Engineer: How can a small helical protein grip a surface where greasy side chains and exposed backbone lie among flexible, positively charged arginines? That is the problem at this site on RuvC, the crossover junction endodeoxyribonuclease of Salinispora arenicola.

The target sequence: MRVLGIDPGLTRCGVGVVEGVPGRPCTLIAYHVVRTDPDDELPLRLLHLDRSLTALVAEHRPDGVAVERVFSQHNVRTVMGTAQASGVAVLAGARAGIPVQTYTPSEVKAAVTGSGQADKAQMTAMVTRLLRLSEPPRPADAADALALAICHVWRGGTRSRLAAAADRARRGGGR

The starting minibinder: MESEEERELERELEEIAREIAEIIGGRPEFNVAYFLLQEDEVEQAERVLENVLKNVDEEKAERARKLFKRAVRVARELARLRERR

Modelled complex:
Amino acid sequence: MRVLGIDPGLTRCGVGVVEGVPGRPCTLIAYHVVRTDPDDELPLRLLHLDRSLTALVAEHRPDGVAVERVFSQHNVRTVMGTAQASGVAVLAGARAGIPVQTYTPSEVKAAVTGSGQADKAQMTAMVTRLLRLSEPPRPADAADALALAICHVWRGGTRSRLAAAADRARRGGGR
Amino acid sequence: MESEEERELERELEEIAREIAEIIGGRPEFNVAYFLLQEDEVEQAERVLENVLKNVDEEKAERARKLFKRAVRVARELARLRERR
């Protein structure tokens, strides 16, 4: 299963592409950071992000897209920019007809390290091991996006079960 | 090239892991324990497993522990085969 993970941000948006199966090391395919100039007008920043993410989805042809869910309770202005970038990221996958799943930071940490309370160093160390890298991925934004992609690879069976349950419910049998 | 014996052990390990995952309700944190086990880090794998099992019914947790002990034996045999390659 090839997954493209997106750690959304208006100024820096991390992208990581991996292939793998649950519980086994993943193969690193690529990573990128899409950057926008904070002095540019918002529509142009979003357009650049949209074009960049659309091109990366087309280039890598993933089976799934993982996007970090916006999760902040403390800074409305920072949250707004991240939410805008997140919407662009989700739309890029949807437009390509590729399933999109969102994850909280805690969900990613738990799936990759076994603990939702892991710090950034623990996350980066685990990502490095899971991808069989000799050195940590750089920059840190790329490591976060790779963690999202690994998380989706390792959780991929969960959505299949939910889809099957939803189909049974719609058909009225539930079996 | 992997031998048939190696492939059989890998299949057995995957089957045990799948069985544990079904018992514990598809908790993806278990994949970390499974990964660590394949890396021959048994103590750390057991610590992650116990953390996962904290939120699992005790009867299911006992079943998962028994299966994990079998998985440890299979993983160690697999590790020995891979060292001879």
């Amino acid at each position: 299963m090839r997954v493209l993970g997106i750690d959304p941000g208006l100024t820096r948006c991390g992208v990581g592409v991996v292939e793998g199966v649950p519980g086994r090391p993943c193969t690193l395919i690529a990573y990128h950071v899409v950057r926008t100039d904070p002095d540019d007008e918002l529509p142009l920043r979003l357009l650049h992000l949209d074009r960049s993410l659309t091109a990366l989805v087309a280039e890598h042809r993933p089976d799934g897209v993982a996007v970090e869910r916006v999760f902040s309770q403390h800074n409305v202005r920072t949250v707004m920019g991240t939410a805008q970038a997140s919407g662009v990221a989700v739309l890029a996958g949807a437009r390509a007809g590729i399933p999109v799943q969102t994850y909280t930071p805690s969900e990613v940490k738990a799936a990759v390290t076994g603990s939702g309370q892991a710090d950034k160093a623990q996350m980066t160390a685990m990502v490095t091991r899971l991808l069989r890298l000799s050195e940590p991925p750089r920059p840190a934004d790329a490591a976060d996006a790779l963690a999202l992609a690994i998380c989706h690879v390792w959780r991929g069976g969960t959505r299949s079960r939910l889809a099957a349950a939803a189909d049974r419910a719609r058909r009225g049998g539930g079996r | 090239m992997e031998s048939e014996e190696e492939r059989e052990l890998e299949r057995e390990l995957e089957e045990i892991a799948r069985e544990i995952a079904e018992i514990i309700g598809g908790r993806p944190e278990f994949n970390v324990a499974y990964f660590l086990l394949q890396e021959d880090e048994v103590e750390q794998a057991e610590r992650v497993l116990e953390n996962v099992l904290k939120n699992v019914d005790e009867e299911k947790a006992e079943r998962a522990r028994k299966l994990f002990k079998r998985a440890v034996r299979v993983a160690r045999e697999l590790a020995r085969l891979r060292e001879r390659r």

Analyst: Every structure and outcome here is a computed prediction, not a laboratory measurement. At the start, the binder meets the target mainly through its second helix.

Engineer: Could E to Q at position 29 and V to Q at position 32 give a tighter hold?

Analyst: No, the predicted hold is far looser. Binder E29 and V32 lay against the target around G114; now no reliable pose emerges. Either mutation could be responsible.

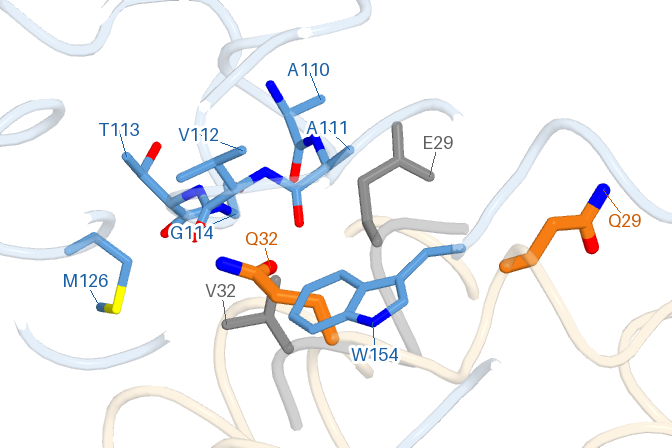
Glutamines at 29 and 32 near target A110, T113 and G114, with old side chains gray, new ones orange and target residues blue. The close-ups each come from a single predicted structure, whose polar contacts are dashed; the text counts only contacts that most of the models share.

Engineer: Are A to S at position 21 and L to F at position 36 deleterious?

Analyst: No, they are predicted to be slightly advantageous, making this the best design so far. Position 21 has no lasting contact. Binder L36 only grazed target R129, whereas F36 rests on target M126, plausibly because the ring reaches farther.

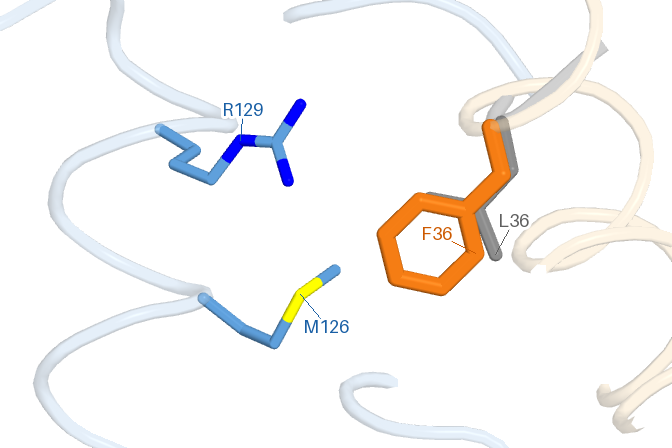
L to F at position 36, beside target M126 and R129.

Engineer: Do Y to T at position 34 and N to M at position 51 tighten or loosen the modelled complex?

Analyst: They loosen it greatly, leaving its arrangement uncertain. Binder Y34 covered target G23, and binder N51 made a hydrogen bond to target G114's backbone that methionine is ill suited to replace.

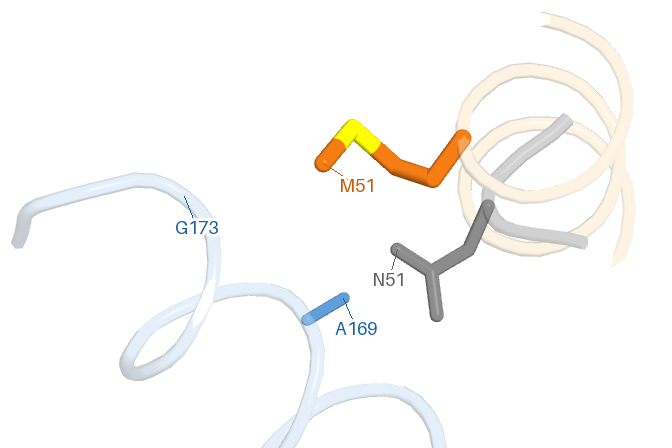
N to M at position 51 near target A169 and G173, old binder overlaid on the new pose.

Engineer: Characterise R to L at position 18 with G to D at position 26.

Analyst: Neutral: predicted binding is about the same, so neither is kept. Binder L18 gains contact with target R159 and L162, but binder D26 only brushes the surface, and binder E39 loses a salt bridge to target R129. These effects may cancel.

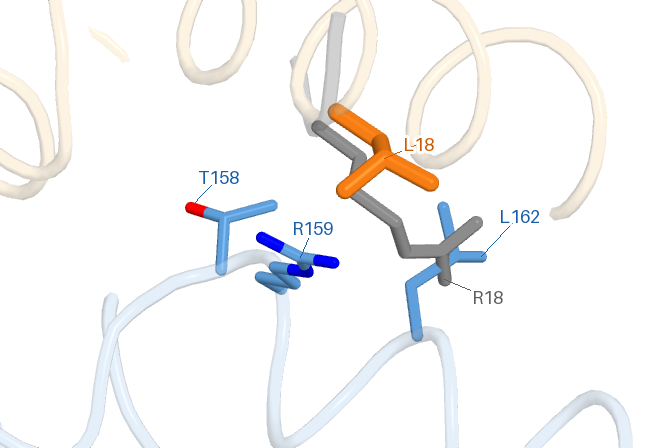
R to L at position 18 near target R159 and L162, binders overlaid.

Engineer: Could N to V at position 31 and V to L at position 32 tighten the hold?

Analyst: No, the modelled hold is far looser, with no dependable pose. Binder N31 hydrogen-bonded to target W154's backbone, which valine's side chain cannot do, and leucine may crowd the space binder V32 occupied.

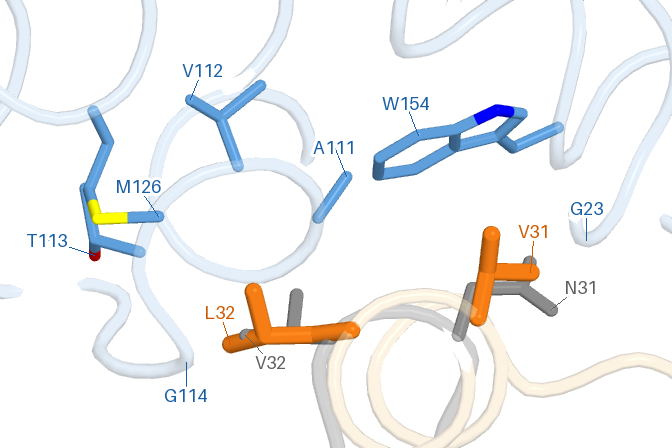
Valine at 31 and leucine at 32, near target G23, T113 and W154.

Engineer: Are G to N at position 26, V to L at position 32 and F to L at position 36 deleterious?

Analyst: Yes, they are predicted to be. Binder N26 and L32 both find contacts, but position 36 leaves target M126, and binder F35 loses target M126, R129 and W154. The helix apparently seats differently.

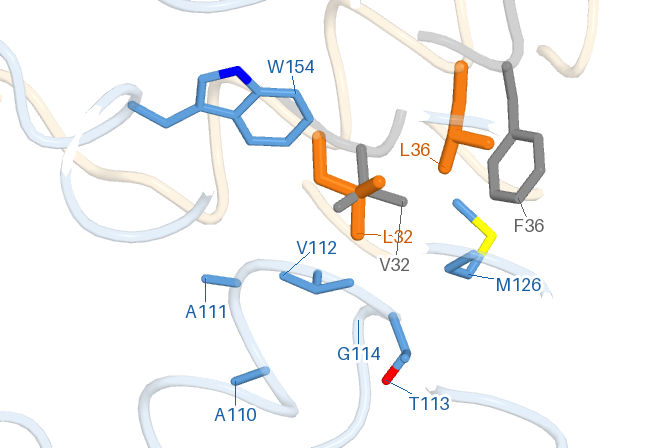
Leucines at 32 and 36, near target V112, M126 and W154.

Engineer: Do E to M at position 2, R to L at position 18 and E to I at position 22 tighten or loosen the complex?

Analyst: They tighten the modelled complex, and all carry forward. In the binder's first helix, previously detached position 18 now leans on target R161, and position 22 skims target L162; position 2 stays free. Leucine probably suits arginine's hydrocarbon stem, though it brought no net gain in its earlier combination.

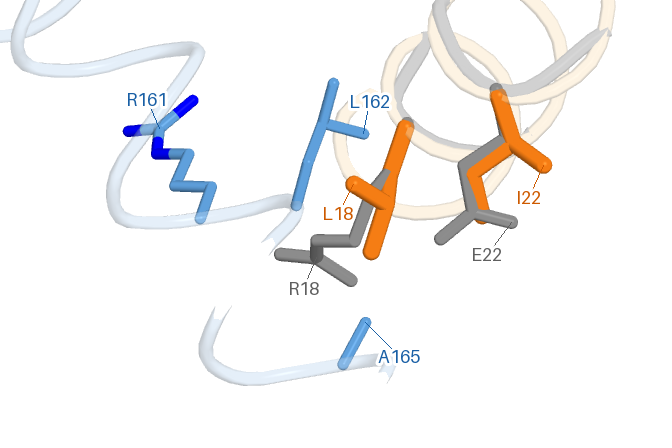
Leucine at 18 and isoleucine at 22, near target R161, L162 and A165, binders overlaid.

Engineer: What is the effect of L to E at position 18 with E to D at position 41?

Analyst: Unfavourable: predicted binding suffers greatly. Position 18 trades packing on target R161 for a salt bridge to target R168. Binder D41 still pairs with target R129, but binder E39 no longer does. A new, probably exposed charge pair may be poor compensation.

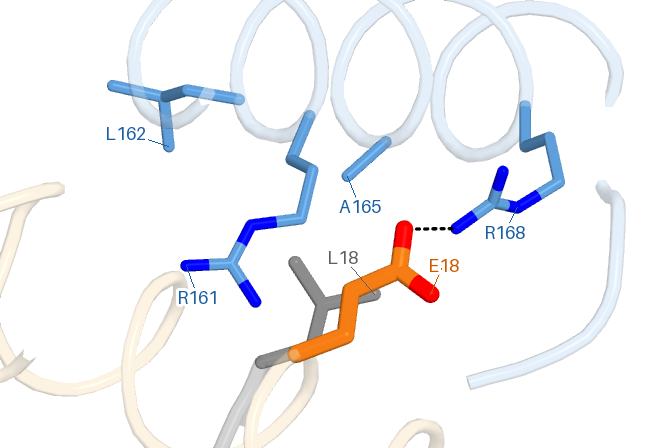
L to E at position 18, near target R161 and R168.

Engineer: Could Q to A at position 38, E to A at position 39 and E to D at position 41 strengthen the grip?

Analyst: No, the predicted grip is far weaker, and placement becomes uncertain. Binder Q38 hydrogen-bonded to target G23 and R24, while the glutamates engaged target R129 and R132. Alanines cannot supply those bonds, and aspartate has less reach.

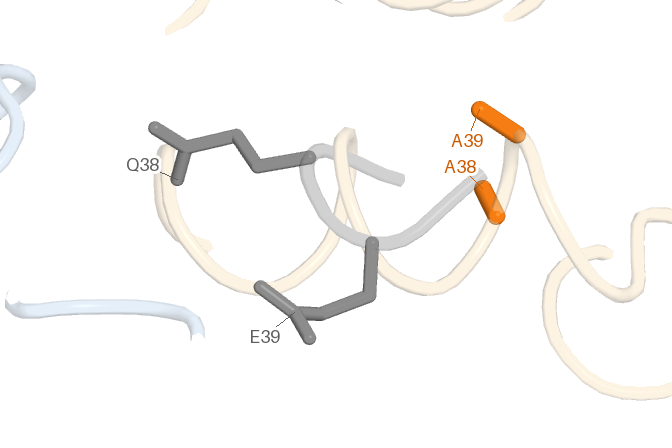
Alanines at 38 and 39, binders overlaid, with no target residue close enough to draw.

Engineer: Are E to D at position 10, G to D at position 26 and V to I at position 48 deleterious?

Analyst: No, they are advantageous in the prediction, and all are kept. Each position made only glancing contact before. Now binder D10 pairs with target R24, and loop residue D26 with target R155 and R159, while binder I48 has no steady partner. Charge matching probably helps, although D26 formed no such bridges in the earlier background.

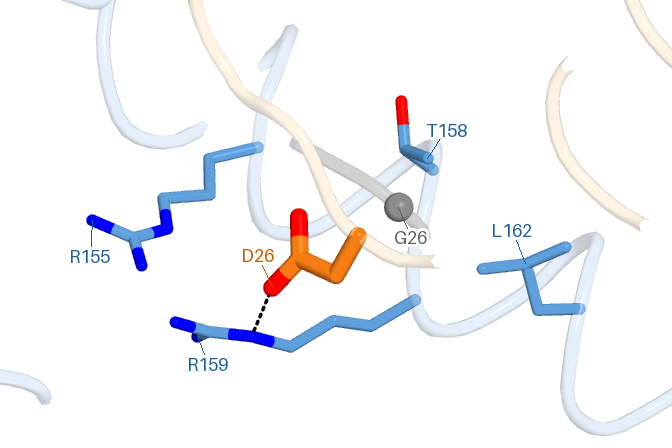
G to D at position 26, near target R155 and R159.

Engineer: Do D to G at position 26, V to F at position 32 and E to D at position 41 tighten or loosen things?

Analyst: The modelled complex loosens greatly and has no trustworthy pose. Glycine cannot form the bridges to target R155 and R159, and phenylalanine may be too bulky for valine's place beside target W154.

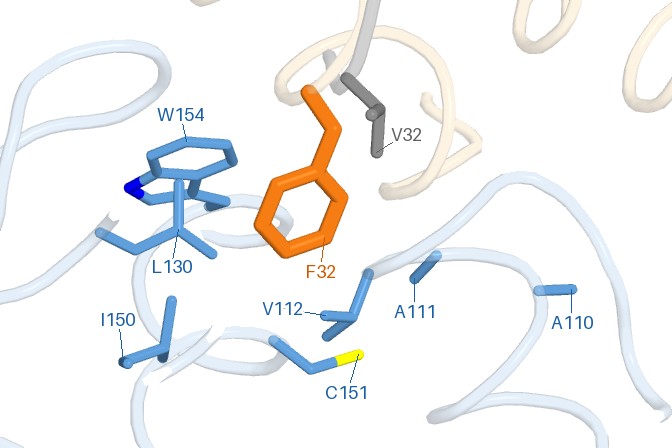
V to F at position 32, near target V112, L130 and W154.

Engineer: Characterise R to L at position 27 with R to K at position 82.

Analyst: Strongly unfavourable for predicted binding. Neither position steadily touches the target, before or after. Contacts shift elsewhere, with binder E14 losing target R161, but they do not clearly explain the drop.

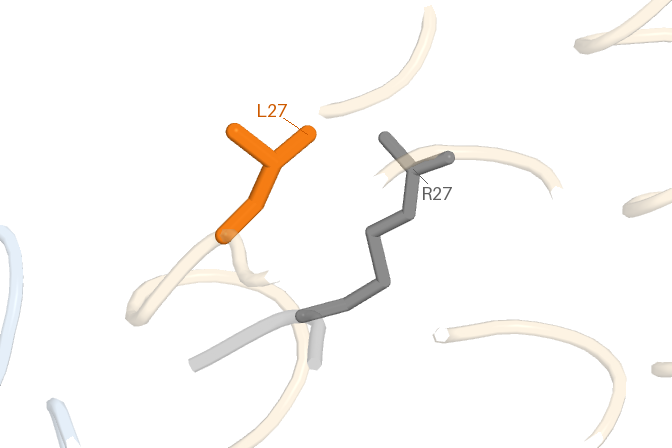
R to L at position 27, with no target residue within drawing range.

Engineer: Could V to M at position 32, Y to S at position 34 and F to R at position 35 give a tighter hold?

Analyst: No, a far looser one is predicted, without a settled pose. Binder F35 nestled among target P25, M126, R129, L130 and W154. Arginine there would put charge into a largely greasy pocket, though the other mutations may contribute.

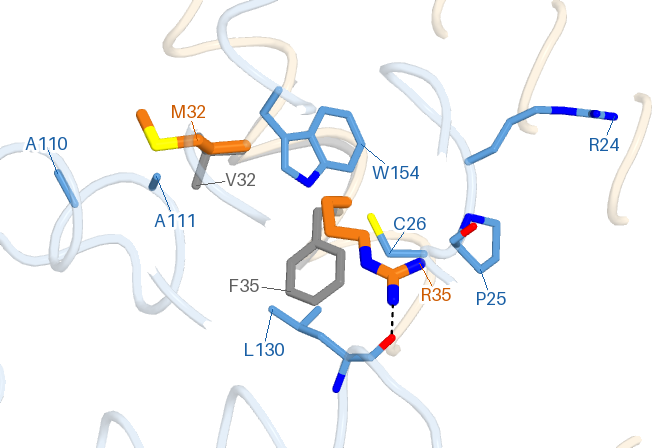
Methionine at 32 and arginine at 35, near target P25, L130 and W154, binders overlaid.

Engineer: Are I to E at position 22, D to G at position 26 and E to D at position 41 deleterious?

Analyst: Yes, severely so in the model. Position 22 moves from target A165 to L162, while binder positions 26, 39 and 41 all lose salt bridges. Poorer pairing with the target's arginines is a likely cause.

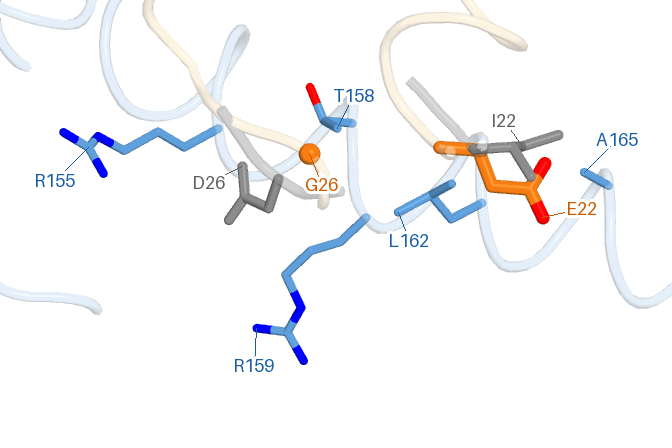
Glutamate at 22 and glycine at 26, near target R155, R159 and L162.

Engineer: Do V to S at position 32, F to V at position 35 and Q to Y at position 38 tighten or loosen the complex?

Analyst: They loosen the computed complex. Serine replaces packing with hydrogen bonds to the target backbone from A111 to G114, valine misses target M126 and L130, and tyrosine exchanges glutamine's hydrogen bonds for packing. The new contacts apparently fail to repay the losses.

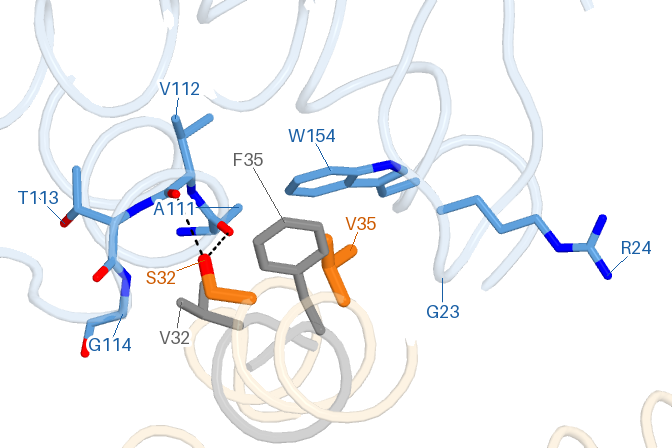
Serine at 32 and valine at 35, near target G23, T113 and W154.

Engineer: How do D to W at position 26 and E to Q at position 39 affect binding?

Analyst: Predicted binding suffers greatly. Tryptophan spreads over target R155, T158, R159 and L162, but both positions give up their salt bridges. Extra surface seems a poor substitute for charge here.

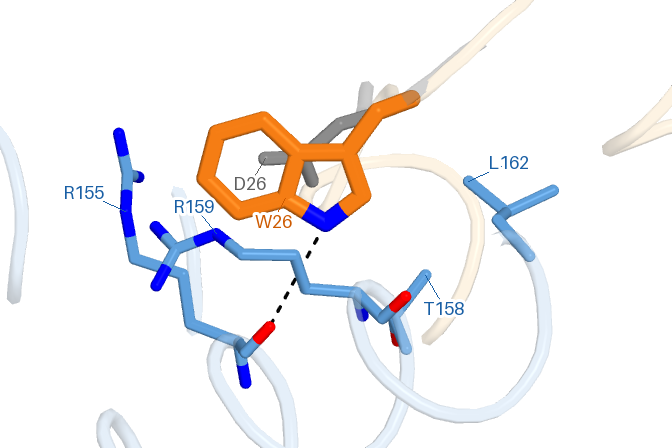
D to W at position 26, near target R155, R159 and L162.

Engineer: Could L to A at position 18, V to P at position 32 and R to E at position 70 improve the hold?

Analyst: No, the expected hold is far looser. Alanine scarcely reaches target R161, where leucine rested, and position 70 remains unengaged. Proline keeps valine's partners but may strain the binder's helix.

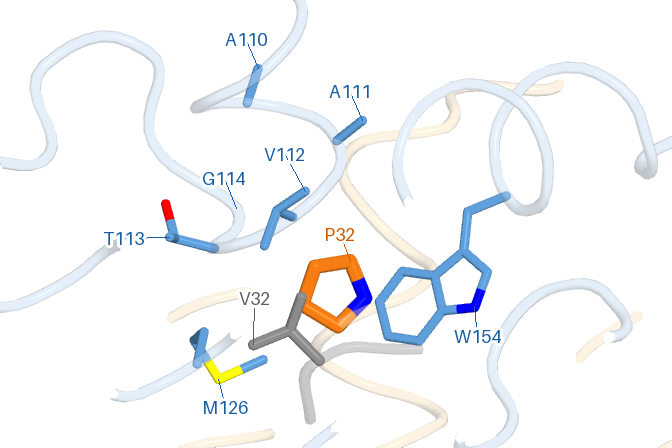
V to P at position 32, near target V112, T113 and W154.

Engineer: Are G to D at position 25, V to I at position 74 and L to I at position 78 deleterious?

Analyst: No, they are predicted to be neutral, and are not kept. None of the new residues holds a contact. Binder E14 switches from target R161 to R168, and binder D26 loses target R159, suggesting those particular bridges are replaceable.

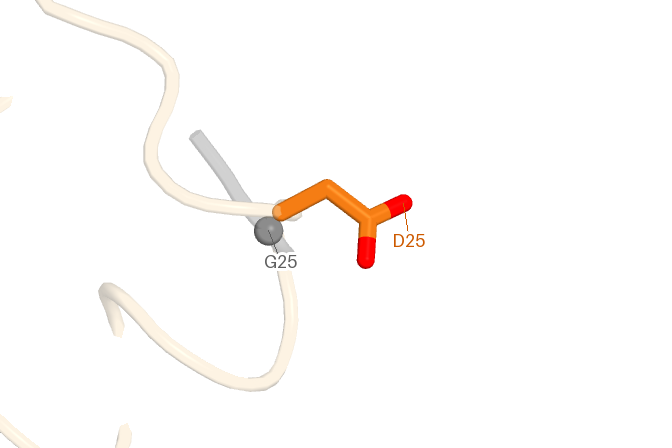
G to D at position 25, binders overlaid, with no target residue near enough to show.

Engineer: Do I to Y at position 22, Q to S at position 38 and E to Y at position 39 tighten or loosen the complex?

Analyst: They loosen the modelled complex slightly. Position 22 still meets target A165, while position 38 loses its hydrogen bonds and position 39 its salt bridges. So small a penalty suggests neither set is indispensable.

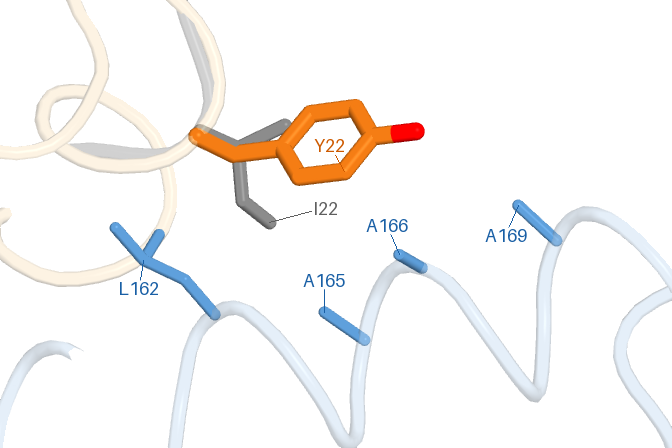
I to Y at position 22, near target L162 and A165.

Engineer: Which design is best overall?

Analyst: The one carrying M2, D10, L18, S21, I22, D26, F36 and I48. It is predicted to bind far better than the start, with a confidently modelled interface.

Its sequence: MMSEEERELDRELEEIALEISIIIGDRPEFNVAYFFLQEDEVEQAERILENVLKNVDEEKAERARKLFKRAVRVARELARLRERR

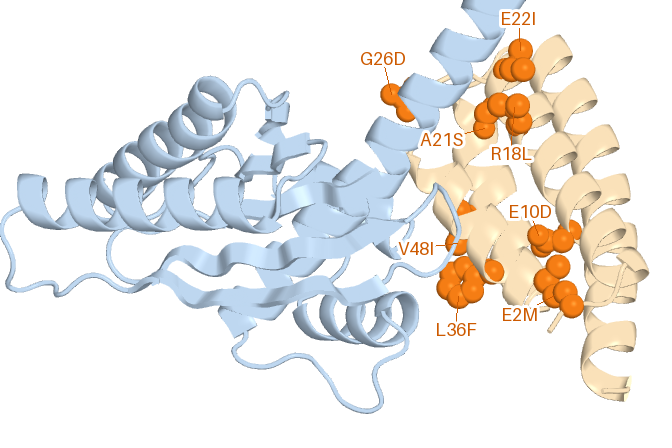
The whole final complex, target pale blue and binder pale orange, with mutated side chains as orange spheres.

Engineer: What does this target want from a binder?

Analyst: The predictions favour a hydrophobic centre on the binder's second helix: compact V32 against target V112 to G114 and W154, aromatic F35 among target P25, M126, L130 and W154, and F36 on target M126. Alongside, binder N31 hydrogen-bonds to target W154 and T158, and binder Y34 and Q38 to target R24.

Around that centre, they favour acids facing arginines: binder D10 for target R24, binder E14 for target R161, binder D26 for target R155 and R159, and binder E39 and E41 for the target's R129 and R132 patch. Nonpolar binder L18 and I22 extend the contact to target R161 and A165.

They disfavour designs that replace V32, N31 or F35, remove the charge at 26, or shorten E41, while positions 38 and 39 appear more forgiving. Because the mutations come in groups, each single-position preference remains an inference.